An arginine stands out at this site on bacterial large ribosomal subunit protein uL10, a positive charge on a helix that also offers several nonpolar side chains. The structures and binding effects described here were predicted by computer, and none is an experimental finding.

Target sequence: MAKVEIKQPIVDEIKGYVADAKSAILVDYRGLTVEQDTALRKQLREAGVVYKVYKNTMLNRAFEGTDFAQLASHLEGPTAIAFGIEDATAPARILNNVAKTAPALEFKGGVVEGTYYDAEGVKLVANIPSREVLISNLLGSLQSPITNFARVLKQIAEKNEEVA

Starting binder, a 74-residue minibinder: SLKEEFKEVFEKLDETDEPIREARERAEKEGSKERNLEFLLLLVEKLKKMSKKNPAYIPLYIAVIEAYEELKSQ

The two are predicted to dock like this:
């Protein structure tokens, strides 16, 4: 039983992330120094982003039947994947910031909130503020139709701020 | 500003998209979670299509999805 699980568990592990993720960004990580890779992994981990290198065949199998299947054409050559679990834009934002000082890091493409973006589209997503900032700007742009909803979101944001 | 950009898009949708305007009006009158989710879902569907044609809508599209998911989890 355990040996069967070893062969299948990698695909099942990816499927677990796929089921939970709001986004996934594919990058080519070749040419990163050990120091750059360590710093990148630390920043992603601190943001709750799952960053892994998997065989392309395993990613392909895990993506079948999901929105992430749109990434299939990018599953060639060395591939790392960053899953955004809590913040859909965090993977793109952190990867893009690292790419500013580590130009060897290149976007292949991504799926964010069910929508496919090519490498240039992922760079646009990377410039989108964090979830909290987006919600704050959305709340500030609403006048009346969501007033009760805006009040609930503000109370939740204030609780998180107080706890943190 | 991002806030002003969002406001301008909402105003245009309210003027040009009757289902969205009607859903906003219902949400405003009733203020219930159900009406707010109904309005947000219509926005999500519309902004998804708009953002595929014009990347300038991507920030608002993602913002509305995040708000929808947050309210739904209440």
């Amino acid at each position: 039983m355990a040996k069967v699980e070893i062969k299948q568990p990698i695909v099942d592990e990816i499927k677990g992330y796929v089921a939970d993720a709001k986004s996934a960004i594919l990058v080519d990580y070749r040419g990163l120094t050990v120091e750059q890779d360590t710093a990148l992994r630390k920043q992603l981990r601190e943001a709750g982003v799952v960053y892994k290198v998997y065989k392309n065949t395993m990613l392909n199998r895990a993506f079948e039947g999901t929105d992430f299947a749109q990434l299939a054409s990018h599953l060639e050559g060395p591939t790392a994947i960053a899953f955004g679990i809590e913040d859909a834009t965090a993977p793109a934002r952190i990867l893009n910031n690292v790419a500013k000082t580590a130009p060897a890091l290149e976007f292949k493409g991504g799926v964010v909130e069910g929508t496919y973006y090519d490498a240039e589209g992922v760079k646009l997503v990377a410039n989108i503020p964090s979830r909290e900032v987006l919600i704050s700007n959305l709340l500030g742009s609403l006048q009346s139709p969501i007033t009760n909803f805006a009040r609930v979101l503000k109370q939740i944001a204030e609780k998180n701020e107080e706890v943190a | 500003s991002l806030k002003e950009e969002f406001k301008e898009v909402f105003e245009k949708l309210d003027e040009t998209d009757e289902p969205i305007r009607e859903a906003r009006e219902r949400a405003e009158k009733e203020g219930s979670k159900e009406r707010n989710l109904e309005f947000l879902l219509l926005l999500v569907e519309k902004l998804k299509k708009m953002s595929k044609k014009n990347p300038a809508y991507i920030p608002l599209y993602i913002a509305v999805i995040e708000a929808y998911e947050e309210l739904k989890s209440q």

That arginine, target R131, began by pairing with binder E66 and E70 in helix 4. Binder helix 1 lay along target N137 to L142, and helix 3 reached target I146 and F149. Each trial was made from the best design so far, the baseline, and compared with it.

The first trial was A63G, at a helix 4 alanine that rested against target L134 and L138. In this variant, the predicted interaction was weakened, and the model could not place the binder reliably. Glycine removes a methyl group and makes a helix more flexible, and either could have mattered.

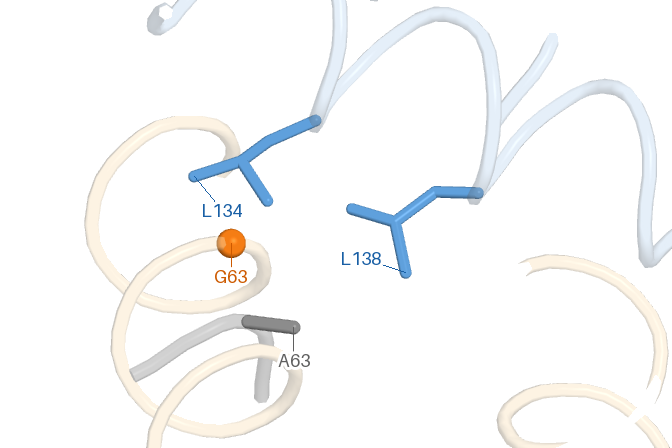
A63G near target L134 and L138, with the old side chain in gray, the new one in orange and target residues in blue. Here and below, any dashes link polar atoms that lie close in one sampled model; the text goes by what most predictions agree on, which may be fewer bonds.

Next came K3P, replacing a helix 1 lysine that touched target G140 and S141. Set against the baseline, this variant was predicted to be a much weaker binder, with no dependable docking position. Proline lacks a backbone NH and restricts the chain, so it may have distorted the start of the helix while also giving up lysine's reach.

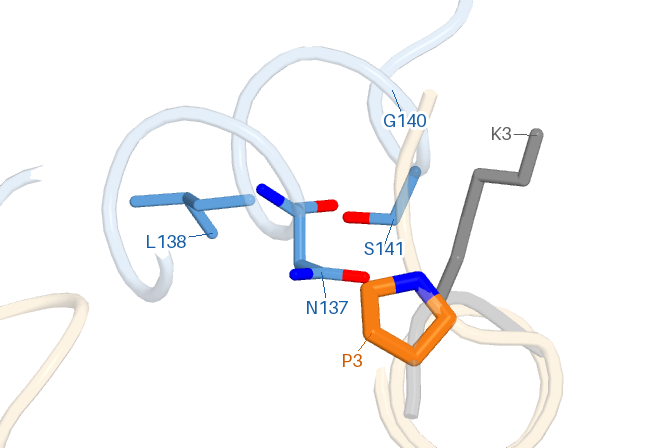
K3P laid onto the earlier design's pose, near target N137, G140 and S141.

K3R put arginine in place of the same lysine. The swap left predicted binding about as it was. Arginine still met target G140 and S141, although binder I58 lost target I128 and binder A63 lost target L138. One long, positive side chain apparently served as well as another.

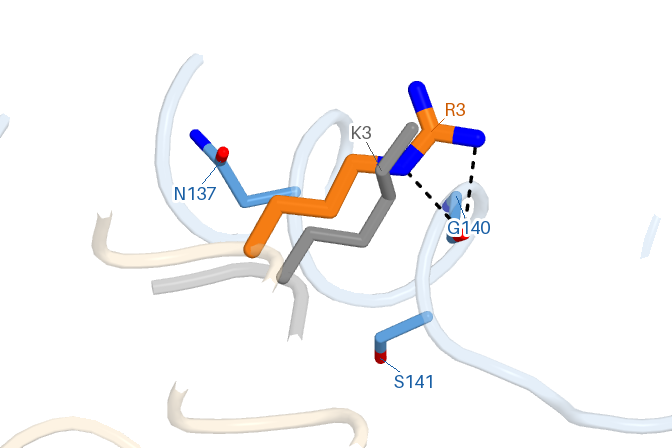
K3R beside target N137, G140 and S141.

The following trial combined K3P+K7R+I65K. Binder K3 lay by target G140 and S141, K7 by S141, and I65, in helix 4, against E113. The modelled interaction was greatly weakened, and the binder's placement became uncertain. K3P had done similar damage alone, so the result said little about its companions.

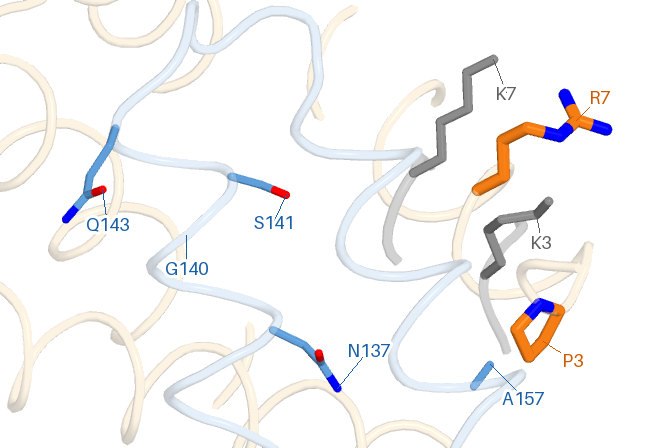
K3P and K7R near target N137, G140, S141 and Q143.

In K7R+N36Y+E66G, the old K7 touched target S141 and N36, in helix 3, touched F149. Binder E66 formed salt bridges with target K22 and R131 but also sat near the negative E113. This variant was computed to bind about as well as the baseline. Binder R7 kept target S141, Y36 touched F149 and hydrogen-bonded to T147, and G66 made a backbone hydrogen bond to R131. Lost attraction may have been offset by relieved repulsion or by the tyrosine's contacts.

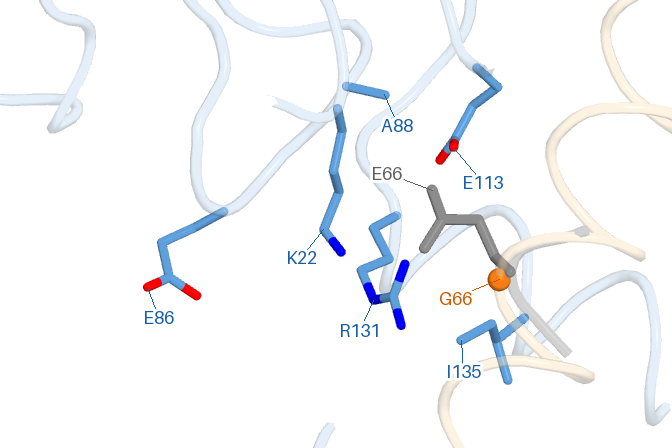
E66G among target K22, E113 and R131.

E66T then changed that glutamate alone, between target K22, R131 and E113. Predicted binding was essentially unchanged. Threonine lay against target R131 and I135, without the salt bridges or the clash of like charges. A salt bridge can be worth little when the same charge is repelled by another neighbor, which may have been the case here.

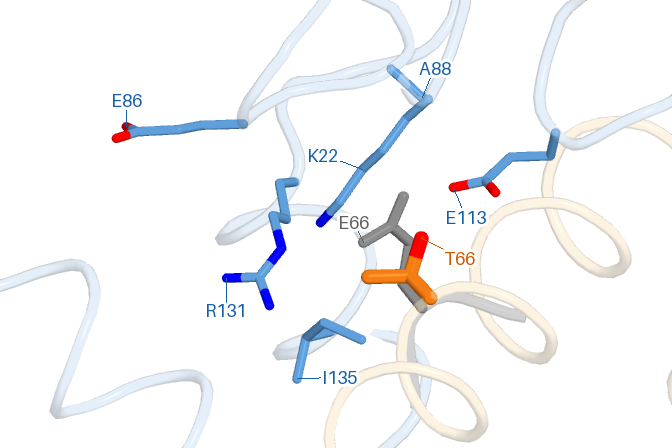
E66T with target K22, E113, R131 and I135.

N36Y+I65K+E66G revisited the binder's asparagine by target F149, its isoleucine by E113 and its glutamate by K22 and R131. The predicted interaction was strengthened, and all three swaps entered the baseline. Binder Y36 touched target T147 and F149, G66 bonded to R131 through its backbone, and K65 formed a salt bridge with E113. The earlier combination with K7R in place of I65K had been neutral, which hinted that the new charge pair helped, but I65K was never tested alone.

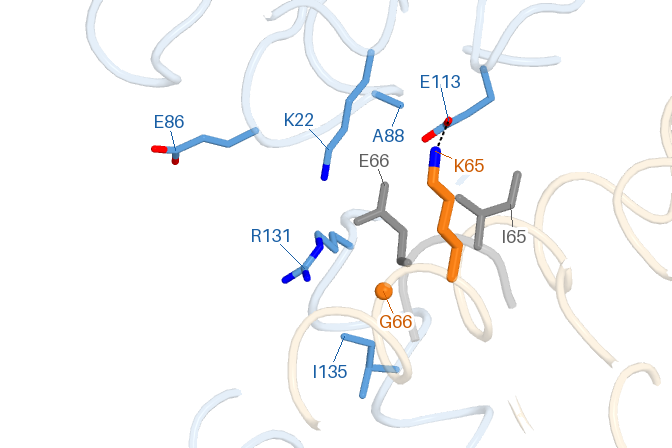
E66G and I65K near target K22, E113 and R131.

E70Q altered a helix 4 glutamate that lay against target R131 and formed a salt bridge with it. The variant came out as a weaker binder in the model. Glutamine hydrogen-bonded to R131 and touched target I156, and binder E28 picked up target I146. Because glutamine is nearly the same shape as glutamate, the missing charge was the likely cause.

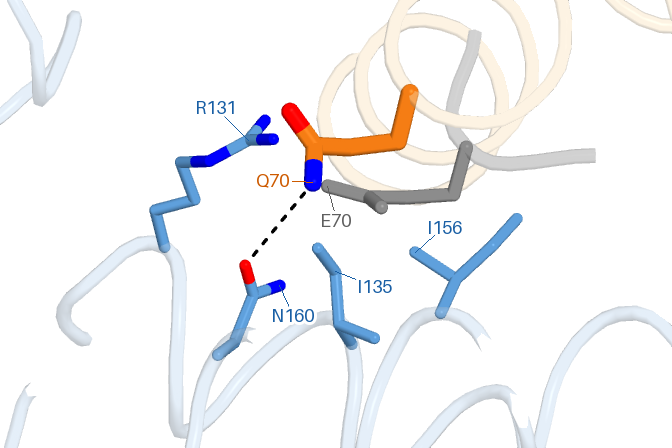
E70Q beside target R131 and I156.

P55I replaced a proline at the start of helix 4 that had no consistent target contact in this baseline. The swap strengthened predicted binding by a large margin and was carried forward. Isoleucine settled against target Y117 and L124, while binder I58 lost Y117 and K65 no longer lay as closely against E113. The branched nonpolar side chain probably covered a hydrophobic patch that proline's compact ring reached poorly.

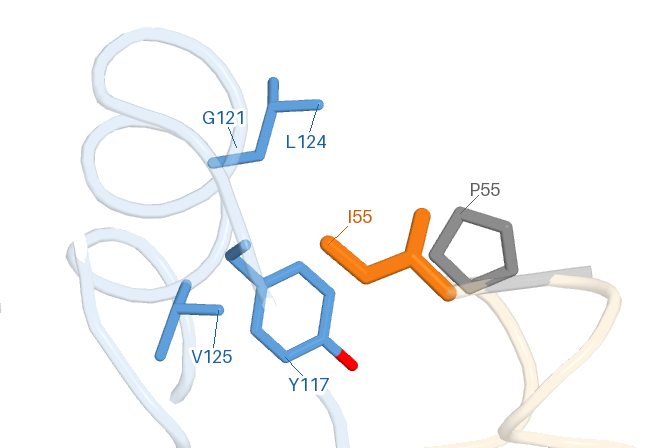
P55I with target Y117, G121, L124 and V125.

The next trial was L2F+G31R+E69M. Binder L2 touched target N137, the loop residue G31 made a backbone hydrogen bond to N148, and E69 by now formed salt bridges with K22 and R131. The computed interaction was greatly weakened, and no reliable complex emerged. Added bulk, a less flexible loop and a lost charge were all plausible causes that this trial could not separate.

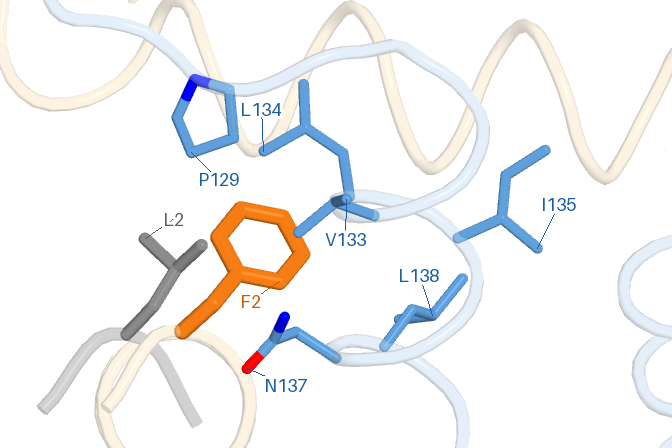
L2F laid onto the earlier design's pose, near target P129, L134 and N137.

G66F placed an aromatic ring on the glycine whose backbone bonded to target R131. This variant was predicted to bind far more weakly. The hydrogen bond survived and the ring met target R131 and L134, but binder I58, Y61 and I62 lost target I128, E113 and L134 respectively. Binder L2 gained target P129 and I58 regained Y117. Since glutamate, threonine and glycine had all been accommodated, the rigid ring probably crowded helix 4 out of its fit.

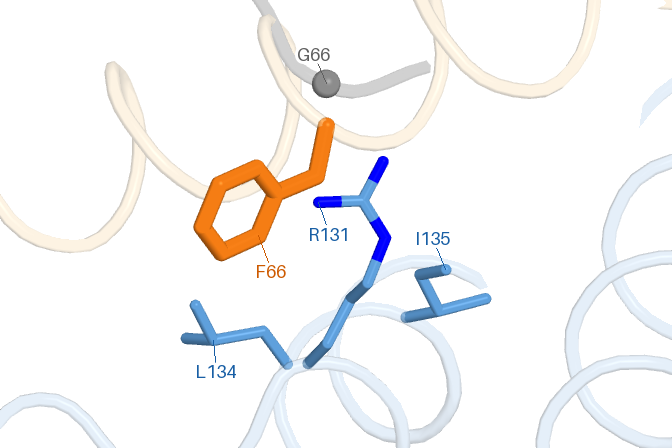
G66F next to target R131, L134 and I135.

F6Y added a hydroxyl to the helix 1 phenylalanine that lay against target N137 and L138. The swap sharply weakened predicted binding. Tyrosine kept only L138, and the binder shifted, bringing its Y36 to target V152 and its F39 to F149. A hydroxyl needs room and a hydrogen-bond partner, and this spot may have offered neither.

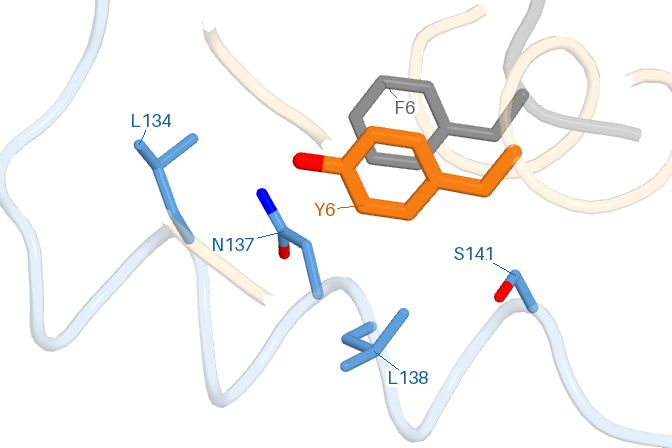
F6Y among target L134, N137, L138 and S141.

L71F changed a leucine near the end of helix 4 that touched target V152. The modelled interaction was preserved. Phenylalanine met target F149 instead, apparently trading one nonpolar contact for another of similar worth.

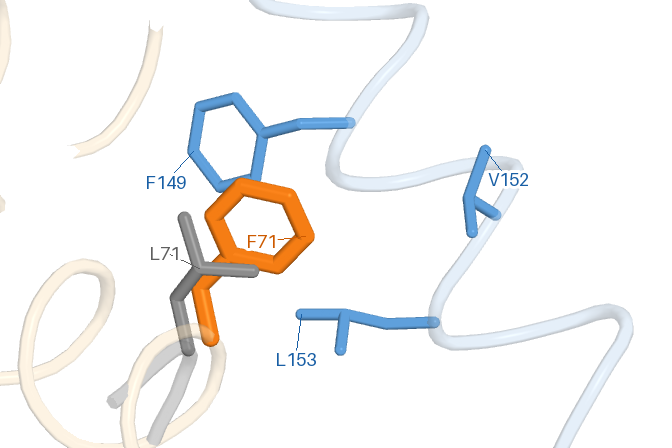
L71F near target F149, V152 and L153.

L2M replaced the helix 1 leucine beside target N137. The variant was predicted to be about equivalent to the baseline. Flexible methionine kept N137 and also reached target P129 and L134, so the wider contact did not explain the flat result.

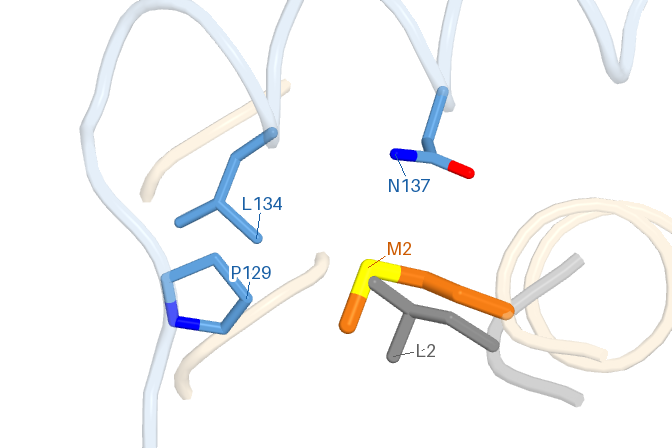
L2M with target P129, L134 and N137.

I58L exchanged a helix 4 isoleucine, which touched target I128, for its isomer. The swap strengthened predicted binding and joined the baseline. Leucine retained I128 and extended to target E113 and Y117. It branches farther from the backbone than isoleucine and suits helices better, so both fit and helix stability may have contributed.

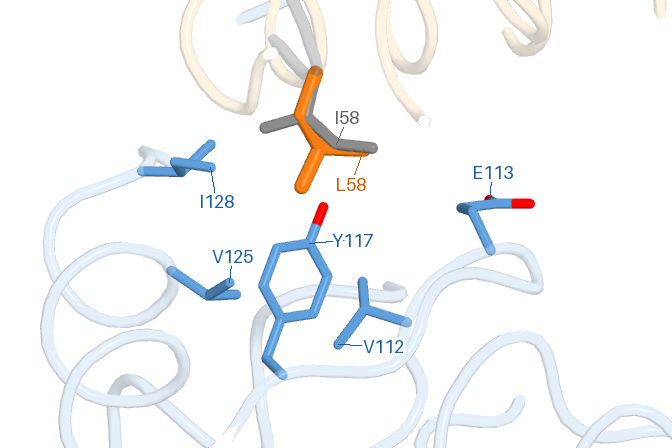
I58L among target E113, Y117 and I128.

P59L+I62W+E69V changed helix 4 residues that respectively touched target I128, touched L134, and paired with K22 and R131. The predicted interaction was greatly weakened. Binder L59 kept target I128, W62 met T89, V112, E113 and I128 instead of L134, and V69 only grazed R131. Binder K7 gained target S141, but I55 lost Y117, and both L58 and Y61 lost E113. Tryptophan's bulk or the missing salt bridges could have been responsible, though no swap was isolated.

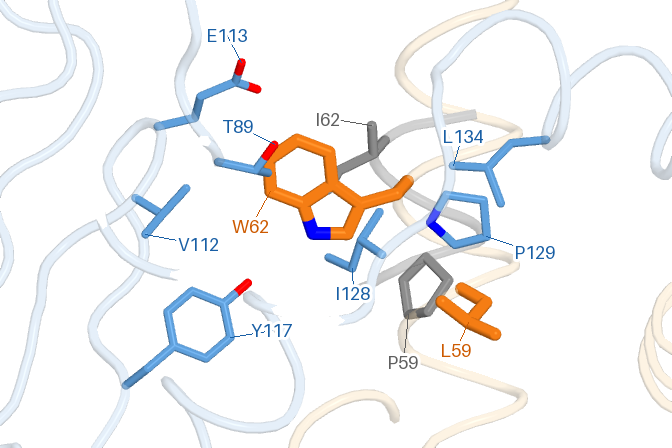
I62W and P59L near target T89, V112, E113, I128 and L134.

K7R was then tried alone, on a helix 1 lysine that now touched target Q143. The variant was computed to be an equivalent binder. Arginine made only glancing contact with target G140 and S141, suggesting a peripheral position where either positive residue would do.

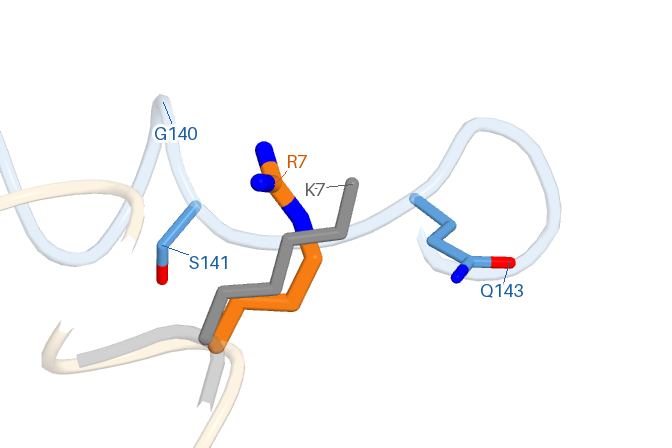
K7R near target G140, S141 and Q143.

The best design overall carried N36Y+P55I+I58L+I65K+E66G. It was predicted to bind far better than the starting design, and its interface was modelled with confidence.

Final binder: SLKEEFKEVFEKLDETDEPIREARERAEKEGSKERYLEFLLLLVEKLKKMSKKNIAYLPLYIAVKGAYEELKSQ

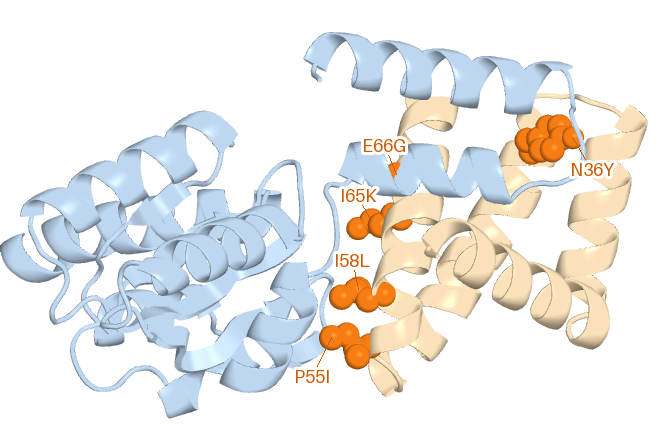
The whole final complex, with the target in pale blue, the binder in pale orange and side chains that differ from the start as orange spheres.

For this target, the predictions favor well-fitted nonpolar side chains along binder helix 4: isoleucine at 55 and leucine at 58 over target Y117, L124 and I128, and alanine rather than glycine at 63 against L134 and L138. Binder P59 and I62 also sit on this surface, although neither was varied alone. On helix 1, the predictions favor phenylalanine at 6 against target L138, which binder F10 also covers. Binder Y36 and L40 meet target F149, with their individual worth untested.

Around those contacts, the predictions favor a negative charge at binder position 70 for target R131. The best design also pairs its E69 with target K22 and R131 and its K65 with target E113, beside a glycine at 66, though the evidence for these came from combined swaps. Positions 2, 3, 7 and 71 tolerated similar side chains without predicted gain. The changes to avoid, on these predictions, are proline at 3, a hydroxyl on the ring at 6, glycine at 63, a bulky ring at 66 and loss of the charge at 70.